# An antibody Fv against a deazaflavin-dependent oxidoreductase

The target was a nitroreductase family deazaflavin-dependent oxidoreductase from Streptomycetaceae.

Target sequence: MPKAPNPERKYRTVTAFQRRLNAVVRRLPGQTLLETTGRVSGLPRRTPVGGRREGDSFWLVSEFGERSQYIRNIRADPRVRVRIRGRWHPGTAHLLPDDDPLARLRRLPRLNSVAVRAMGVGTGLLTVRVELEGQSRRS

Starting heavy (HC) and light (LC) chains, each numbered sequentially: VH: EVQLQESGPGLVKPSETLSLTCTVSGDSTSYSQWNWIRQPPGRALEWMGYINSEGYTSYSLSLRSRITISRDTSKNQYSLRLSSVTAADTAMYYCALGGLLSFKSIYWGQGTTVTVSS VL: DIVLTQSPSSLSASVGDRVTITCRASESDSDGGFSWLHWFQQKPGKAPKLLIYLISKLQSGVPSRFSGSGSGTDFTLTISSLQPEDFATYYCQQTRGRITTFGQGTKLEIK

Predicted complex (target, then binder):
Amino acid sequence: MPKAPNPERKYRTVTAFQRRLNAVVRRLPGQTLLETTGRVSGLPRRTPVGGRREGDSFWLVSEFGERSQYIRNIRADPRVRVRIRGRWHPGTAHLLPDDDPLARLRRLPRLNSVAVRAMGVGTGLLTVRVELEGQSRRS
Amino acid sequence: EVQLQESGPGLVKPSETLSLTCTVSGDSTSYSQWNWIRQPPGRALEWMGYINSEGYTSYSLSLRSRITISRDTSKNQYSLRLSSVTAADTAMYYCALGGLLSFKSIYWGQGTTVTVSS
Amino acid sequence: DIVLTQSPSSLSASVGDRVTITCRASESDSDGGFSWLHWFQQKPGKAPKLLIYLISKLQSGVPSRFSGSGSGTDFTLTISSLQPEDFATYYCQQTRGRITTFGQGTKLEIK
């Protein structure tokens, strides 16, 4: 019988690869970004994310949950911004440990949900809802 | 509805530690920041710092070396300690809940005056 | 620390006047940065009250004569038709890097 992969080794391998990819992808002009405040540095941190806007909410699933740096930043300061199709939207991030993250993934973009499922098995998926504050257009 | 009340000594001697407590009544579980803000007589508001529901703190740069904010979740209270006080620390002290992380409501205490004098 | 400078420091105006108060930040946001900028009203002997949040959003229960605008380093609070109850001191507030700063305040007196 095949044994389940070691979650710690999968986490280390996937996060090393993901860090390299994120450095390139976050510069793409159409990429959705999540901006959090660094919990130690206080500086903005921008992470490429997959997800979907539904009304006044932006939904995503973190593939590494509590191990993710942006999740830890959200715990220190849940004020975030999300760049959706080139526009920044301020909001408040809510970590939803009681939401079913696999059910949530079915409602997200197909390519992104497949990648998260493949990478996130055994690592503790976490649903995040960003409550968007709406747009300030003036100046 | 949430109500906040500051308490502590109104008079503190120079070089000693100012210590205040904020008691929160009502359900505060939906708010994530617990702030201290002060106002010297006739002067502007000064944000001092916060503690959040996860225990993370942030302090103003000018006070960082002297300030500690802590929380007792079992008593629904949080505290301010400011060490090595001088007359410049004479002010009205407010506790405030929610403000910076919730734009739907902000609750402020009534304030308590602390005078630093020998 | 970011410094917020308000103009004017005080002013007198009559009921019905249009009043504009400005707030200037010492640092501008980068491209893609929003300012977490808010406006508070404080009457003598009272705790401050939130009026405007996120530059231009009106807090619940605040009259529509209050409005906010701005971007970059420059922000304004406008009272379109001054009422007697608007006699107060007004503060802008900004948060950056989990550090919060208030402006020095603008005292509004009714003639």

Every structure and verdict here came from computational prediction, with no affinity measured.

## The light-chain loops and HC Glu54

We began with HC Glu54→Leu / LC Ser35→Asp / LC Arg98→Thr. HC Glu54 formed a salt bridge with target Arg75, and LC Ser35 had no steady partner. LC Arg98 lay against target Thr37, Arg39 and Asp77, hydrogen-bonding to the Arg39 backbone. With these mutations applied, contact was predicted to weaken sharply. No reliable pose emerged, perhaps because this background could not compensate for losing both polar anchors.

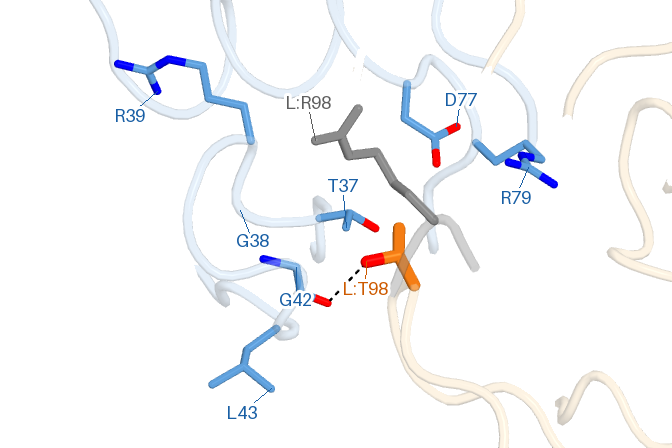
LC Arg98→Thr near target Thr37, Arg39 and Asp77, with the old side chain gray, the new one orange and target residues blue. Throughout, dashed lines are the polar contacts of just the one model drawn; the discussion ignores those that don't recur across predictions.

Next came LC Asp31→Tyr / LC Gly32→Glu / LC Phe34→Arg. In this loop, Asp31 made a backbone hydrogen bond to target Arg46, Gly32 had no regular contact, and Phe34 rested against target Arg81 and Pro90. Taken together, the mutations appeared to disfavor predicted binding. The pose was uncertain, but a new arginine beside the target's arginines may have caused repulsion.

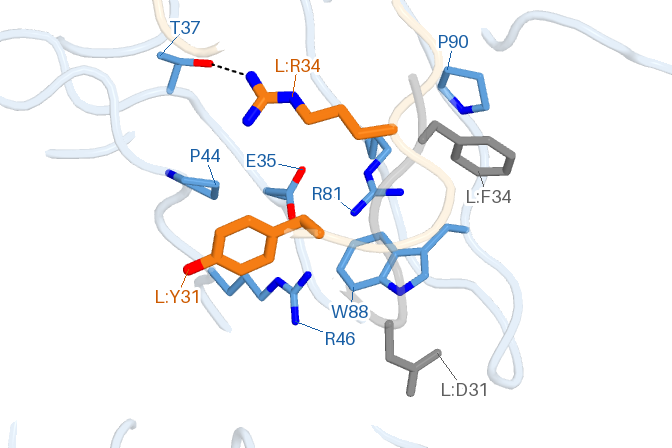
LC Phe34→Arg / LC Asp31→Tyr near target Arg46, Arg81 and Pro90.

## The CDR2 and CDR3 loops

In HC Leu100→Ile / LC Tyr53→Lys / LC Leu54→Met, the old HC leucine grazed target Arg79. LC Tyr53 grazed target Glu133, and LC Leu54 leaned against it. After these mutations, the modelled binder likely bound far more loosely. It had no dependable pose, so the cause stayed unclear, although offering that glutamate a lysine was evidently not enough.

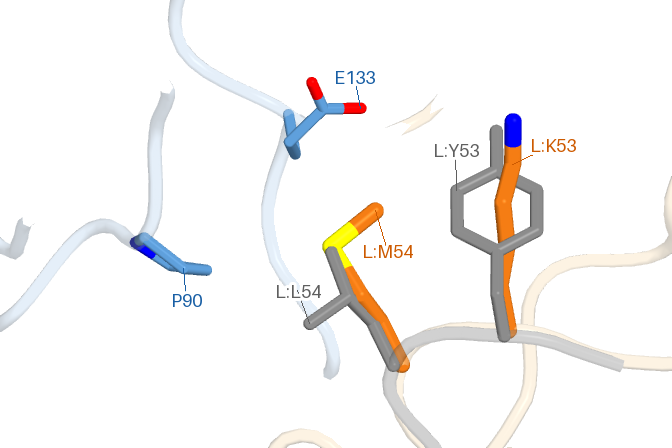
LC Leu54→Met / LC Tyr53→Lys laid onto the incumbent's pose, with target Pro90 and Glu133.

Then we had HC Tyr50→Pro / HC Tyr56→Gly / HC Lys104→Val. HC Tyr50 brushed target Ala76 and Asp77, HC Tyr56 covered target Arg75 and Ala76, and HC Lys104 had no steady partner. The way I saw the prediction, this was a large loss for binding. No convincing complex formed. Glycine probably left the target helix uncovered, while proline may have distorted the binder's backbone.

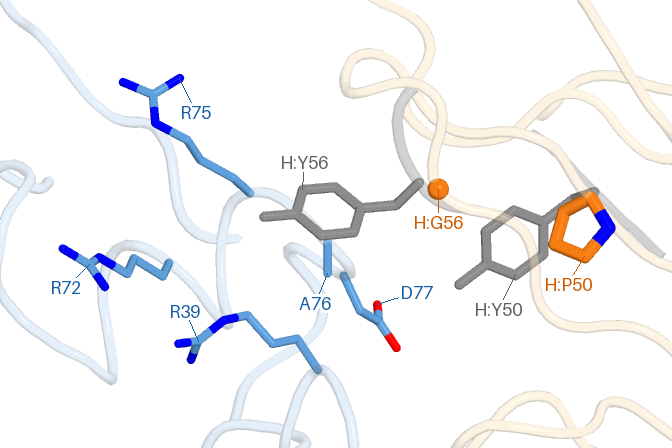
HC Tyr56→Gly / HC Tyr50→Pro laid onto the incumbent's pose, near target Arg75, Ala76 and Asp77.

With HC Tyr31→Asn / HC Gly99→Leu / LC Ser35→Asp, none of the old residues held a steady target contact. Here was the call: predicted binding was up substantially, and this design became the incumbent.

HC Asn31 now grazed target Pro78 and His94, and LC Asp35 grazed target Arg81, Pro90 and Ser136. HC Leu99 found no partner, and LC Phe34 lost its packing with target Arg81. Such light contacts hardly explained the gain. Loop shaping or an acid near Arg81 might have helped, though the same aspartate had been in the unsuccessful first design.

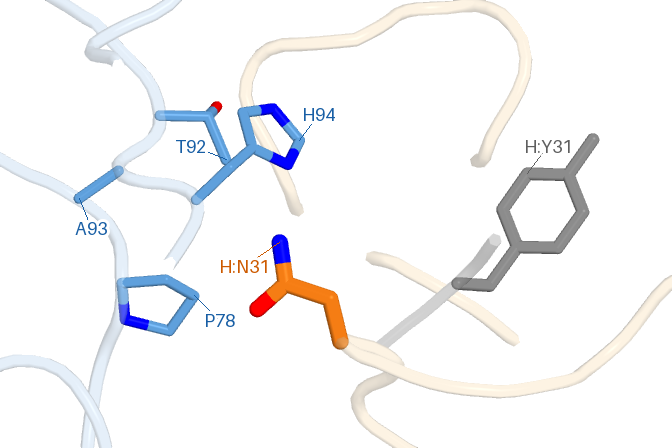
HC Tyr31→Asn near target Pro78 and His94, with the old binder laid onto the new pose.

## Around target Arg79

From that incumbent came HC Leu101→Thr / LC Tyr53→Phe / LC Gly97→Ser. The old residues were only lightly engaged, with target Thr92, Glu133, and Thr37 and Gly42, respectively. Edited this way, the binder was expected to bind less strongly.

HC Thr101 met target Pro78 and made a backbone hydrogen bond to Thr92, while LC Phe53 still skimmed Glu133. LC Ser97, LC Thr95 and HC Leu100 gained backbone hydrogen bonds to target Arg79, but LC Thr95 lost its packing there. The new bonds may not have repaid the cost of burying polar groups.

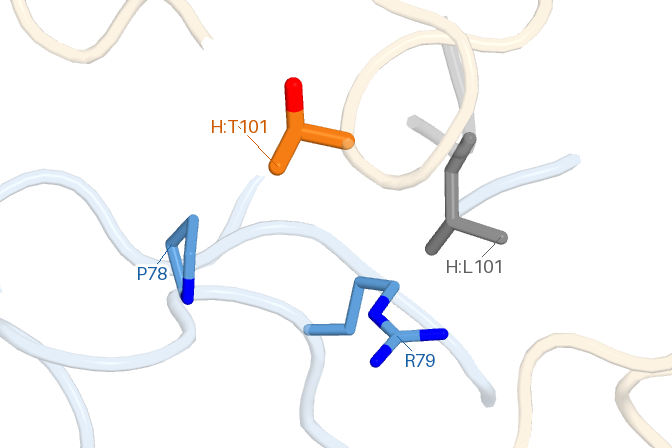
HC Leu101→Thr near target Pro78 and Arg79, with the old binder laid onto the new pose.

Consider HC Asn52→Ser / HC Leu101→Val / LC Thr95→Ser. HC Asn52 hydrogen-bonded to the backbone of target Arg75 and Ala76, and HC Leu101 brushed Thr92. LC Thr95 both bonded to and pressed against target Arg79. With these mutations applied, modelled contact weakened greatly.

HC Ser52 merely grazed target Ala76, and HC Val101 sat against Pro78. LC Ser95 and LC Gly97 hydrogen-bonded to target Arg79, while LC Arg98 left Asp77. Serine was probably too short to replace asparagine's grip on the helix.

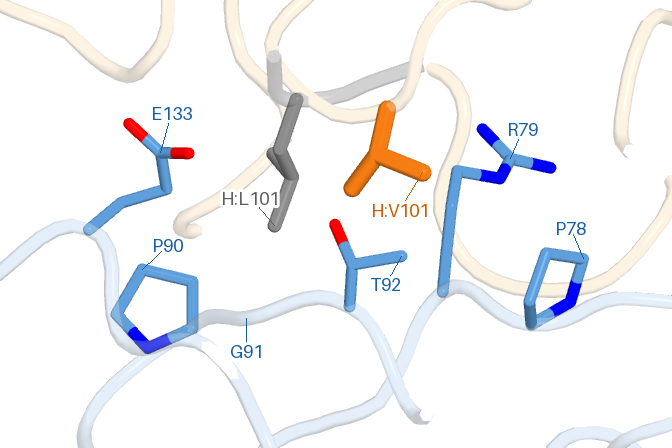
HC Leu101→Val near target Pro78, Arg79 and Thr92.

The next design was LC Asp31→Glu / LC Trp36→Asp / LC Thr95→Asp. LC Asp31 now held a salt bridge with target Arg46. Framework LC Trp36 covered target Arg79, Val80 and Pro90, with LC Thr95 also engaging Arg79. As a set, the mutations appeared to strongly disfavor predicted binding. No trustworthy pose remained. Acids may look suited to arginines, but they probably could not replace tryptophan's broad surface.

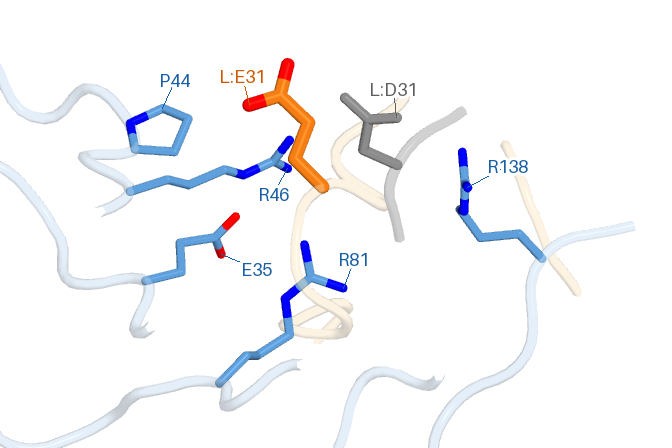
LC Asp31→Glu laid onto the incumbent's pose, near target Arg46 and Arg81.

In HC Tyr50→Phe / HC Leu100→Gly / LC Tyr53→Trp, the HC tyrosine had bonded to the backbone of target Ala76. HC Leu100 lay against target Arg79, and LC Tyr53 skimmed Glu133. After these mutations, the binder likely bound much more loosely in the model. Its placement was unresolved, plausibly because both a hydrogen-bonding hydroxyl and a packing side chain were gone.

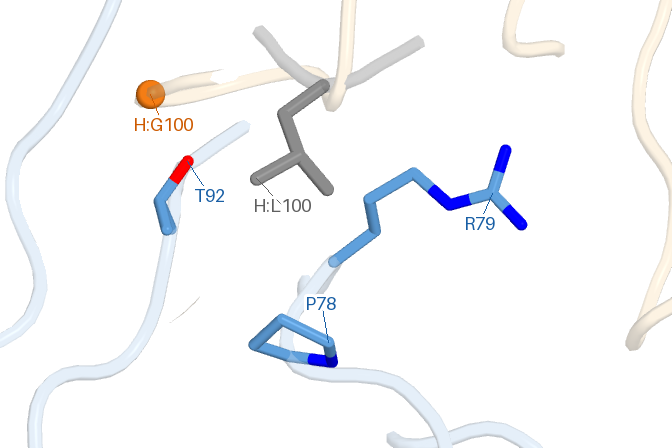
HC Leu100→Gly laid onto the incumbent's pose, with target Pro78, Arg79 and Thr92.

Then came HC Leu101→Ile / LC Trp36→Ser / LC Tyr53→His. HC Leu101 and LC Tyr53 made glancing contacts with target Thr92 and Glu133, respectively, while LC Trp36 spanned Arg79, Val80 and Pro90. To my eye, the prediction was a heavy loss for binding. The pose was again unreliable. I suspected the missing tryptophan, though no design isolated it.

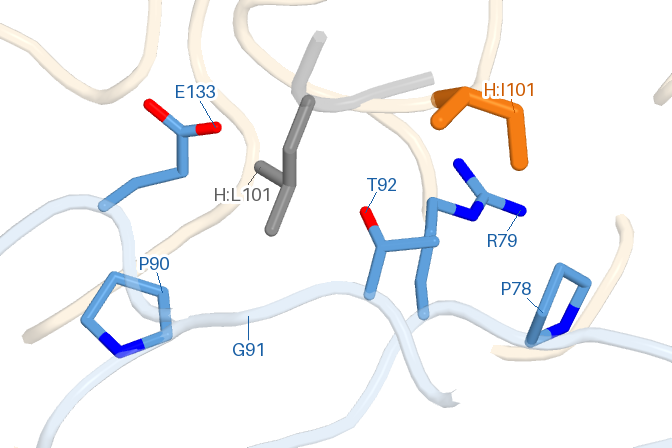
HC Leu101→Ile laid onto the incumbent's pose, near target Pro78, Arg79 and Thr92.

## The target helix and the arginine-rich strands

HC Glu54→Leu / HC Gly98→Lys / LC Arg98→Thr revisited two earlier mutations. HC Glu54 still paired with target Arg75, and HC Gly98 had no steady partner. LC Arg98 contacted target Thr37, Asp77 and the Arg39 backbone. The call this time: predicted binding was up, giving a new incumbent.

The pose shifted. HC Leu54 nestled against target Arg75 and Ala76, and LC Thr98 met target Gly42 with a backbone-to-backbone hydrogen bond. HC Leu100 gained packing with target Asp77, as did HC Leu101 with Pro78. Against that, HC Asn52 and HC Tyr56 let go of target Arg75, LC Thr95 lost its packing with Arg79, and HC Lys98 sat near Arg79's like charge.

Better seating of CDR-H3 may have outweighed those costs. Since the leucine and threonine had also been in the first design, their value seemed to depend on the accompanying mutations.

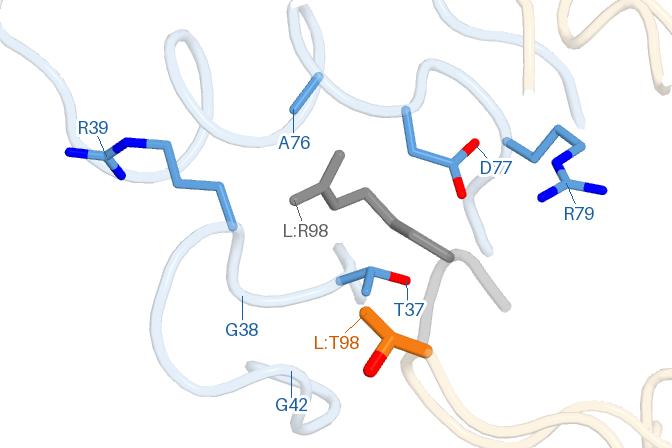
LC Arg98→Thr near target Thr37, Arg39, Gly42 and Asp77.

On this background came HC Leu100→Lys / LC Asp31→Gln / LC Lys57→Asn. HC Leu100 spanned target Asp77, Pro78 and Arg79. LC Asp31 formed salt bridges with target Arg46 and Arg83 and hydrogen-bonded to Trp88, while LC Lys57 lay along Glu133. So edited, the binder was predicted to bind far less strongly.

HC Lys100 had no steady contact, and LC Gln31 touched target Arg46 and Trp88 without salt bridges. LC Asn57 only skimmed target Glu133, Gly134 and Ser136. HC Gln33 gained a hydrogen bond to target Arg79, but HC Tyr56 left Ala76. Losing nonpolar packing and charge pairing together probably explained the drop.

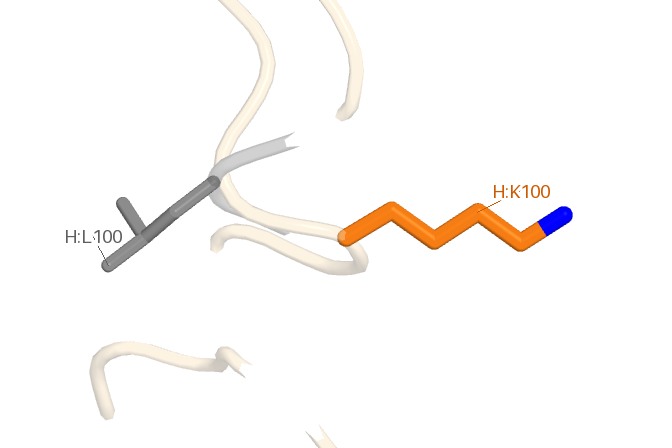
HC Leu100→Lys with the old binder laid onto the new pose, no target residue being close enough to draw.

Next was HC Asn52→Tyr / LC Asp29→Gly / LC Phe34→Val. HC Asn52 bonded to the backbone of target Ala76. LC Asp29 paired with target Arg46 and Arg81 despite nearby Glu35, and LC Phe34 brushed Arg81. With these mutations applied, contact was expected to weaken markedly. No credible pose appeared. Tyrosine may have fitted the helix poorly, and glycine offered the arginines no charge.

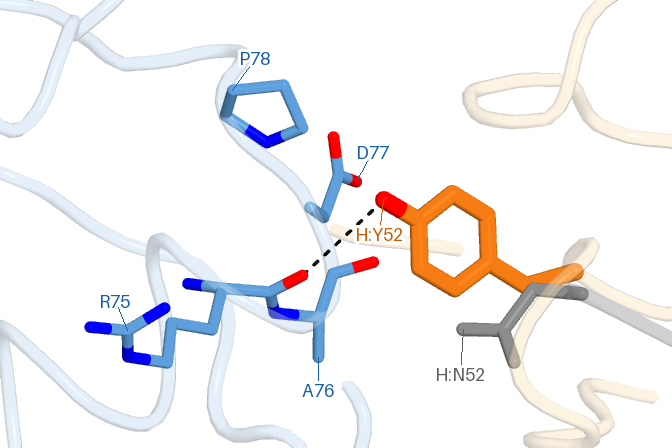
HC Asn52→Tyr near target Arg75, Ala76 and Asp77.

In HC Gln33→Met / LC Asp31→Glu / LC Leu54→Val, the glutamine had grazed target Asp77 and Arg79. LC Asp31 engaged target Arg46, Arg83 and Trp88, and LC Leu54 rested against Pro90 and Glu133. Taken together, these appeared to greatly disfavor computed binding. The pose was undetermined. Glutamate kept the charge, so its extra length, valine's shorter reach or the methionine might have been responsible.

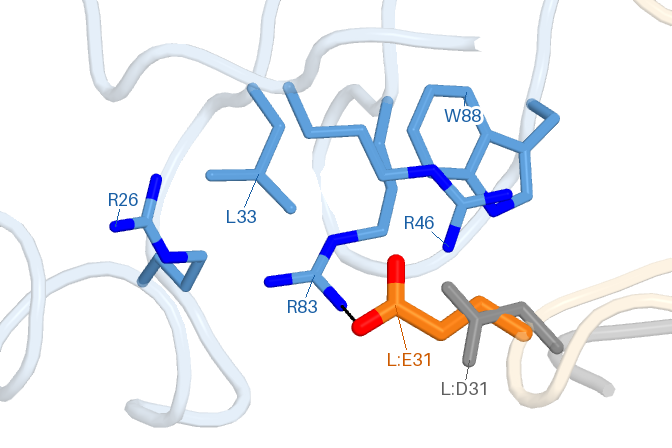
LC Asp31→Glu near target Arg46, Arg83 and Trp88.

We then had HC Leu54→Arg / LC Trp36→Tyr / LC Thr98→Asp. HC Leu54 covered target Arg75 and Ala76, LC Trp36 lay across Arg79, Val80 and Arg81, and LC Thr98 held Gly42. After these mutations, the modelled binder likely bound far more loosely. It could not be placed reliably. Arginine may have repelled target Arg75, and tyrosine may have covered too little of the strand.

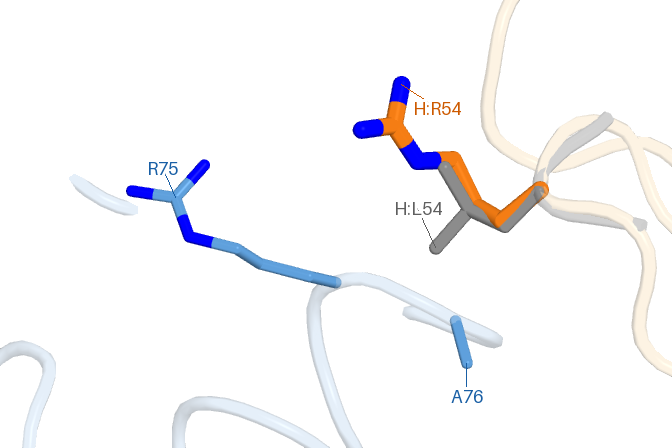
HC Leu54→Arg laid onto the incumbent's pose, with target Arg75 and Ala76.

In LC Phe34→Ala / LC Lys57→Ile / LC Gly97→Ser, the phenylalanine had brushed target Arg81 and the lysine lay along Glu133. The glycine skimmed target Thr37, Gly42 and Pro44. As I read it, this was a predicted loss for binding.

LC Ala34 had no steady partner, and LC Ile57 contacted target Gly134 instead. LC Ser97 only grazed target Gly42, and LC Thr98 lost its backbone bond there. Both designs with this serine fell behind, hinting that the loop needed glycine's flexibility.

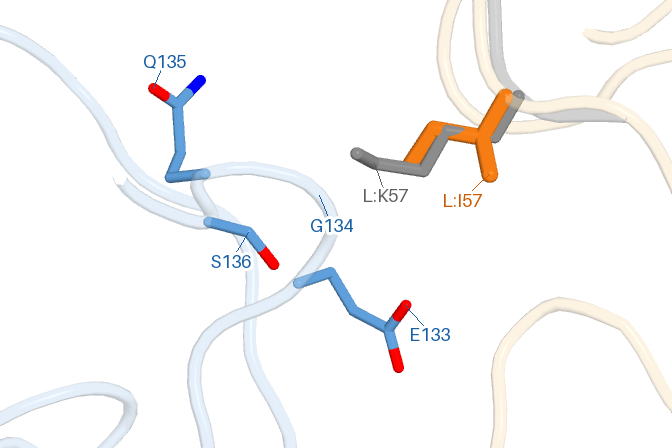
LC Lys57→Ile near target Glu133, Gly134 and Ser136.

## The whole interface

The best design carried HC Tyr31→Asn / HC Gly99→Leu / LC Ser35→Asp together with HC Glu54→Leu / HC Gly98→Lys / LC Arg98→Thr. Its modelled interface was confident, and its predicted binding was far better than the start's.

Its sequence: VH: EVQLQESGPGLVKPSETLSLTCTVSGDSTSNSQWNWIRQPPGRALEWMGYINSLGYTSYSLSLRSRITISRDTSKNQYSLRLSSVTAADTAMYYCALKLLLSFKSIYWGQGTTVTVSS VL: DIVLTQSPSSLSASVGDRVTITCRASESDSDGGFDWLHWFQQKPGKAPKLLIYLISKLQSGVPSRFSGSGSGTDFTLTISSLQPEDFATYYCQQTRGTITTFGQGTKLEIK

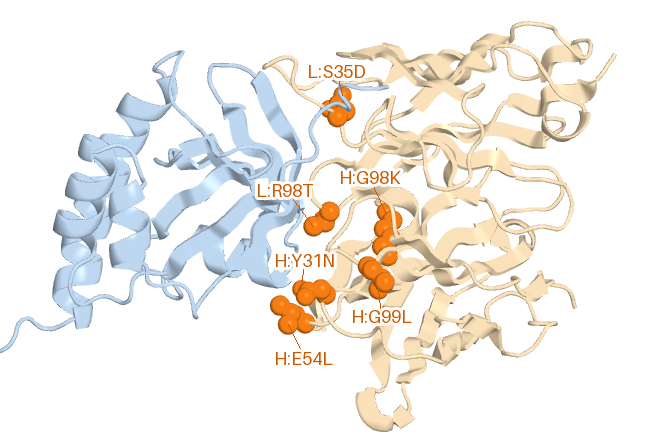
The final complex, with the target pale blue, the binder pale orange and side chains that differ from the start as orange spheres.

What did this target want? Because mutations always came in groups, each preference remained an inference. The predictions favored broad, largely nonpolar cover over target Asp77 to Arg81, supplied by HC Leu100, HC Leu101, HC Phe103 and LC Trp36. At target Arg46, Arg81 and Arg83, they favored short acids, LC Asp29 and LC Asp31.

At the target helix, they favored HC Asn52 bonding to the Ala76 backbone, flanked by HC Tyr56 and, in the right background, HC Leu54. LC Leu54 and LC Lys57 covered target Glu133, while LC Thr98, beside LC Gly97, bonded backbone to backbone with target Gly42.

The predictions disfavored shrinking LC Trp36, replacing HC Leu100, and lengthening or neutralizing LC Asp31. They generally disfavored new positive charges near target arginines, although HC Lys98 was tolerated, and they did not reward extra hydrogen bonds to Arg79 when packing or other anchors were lost.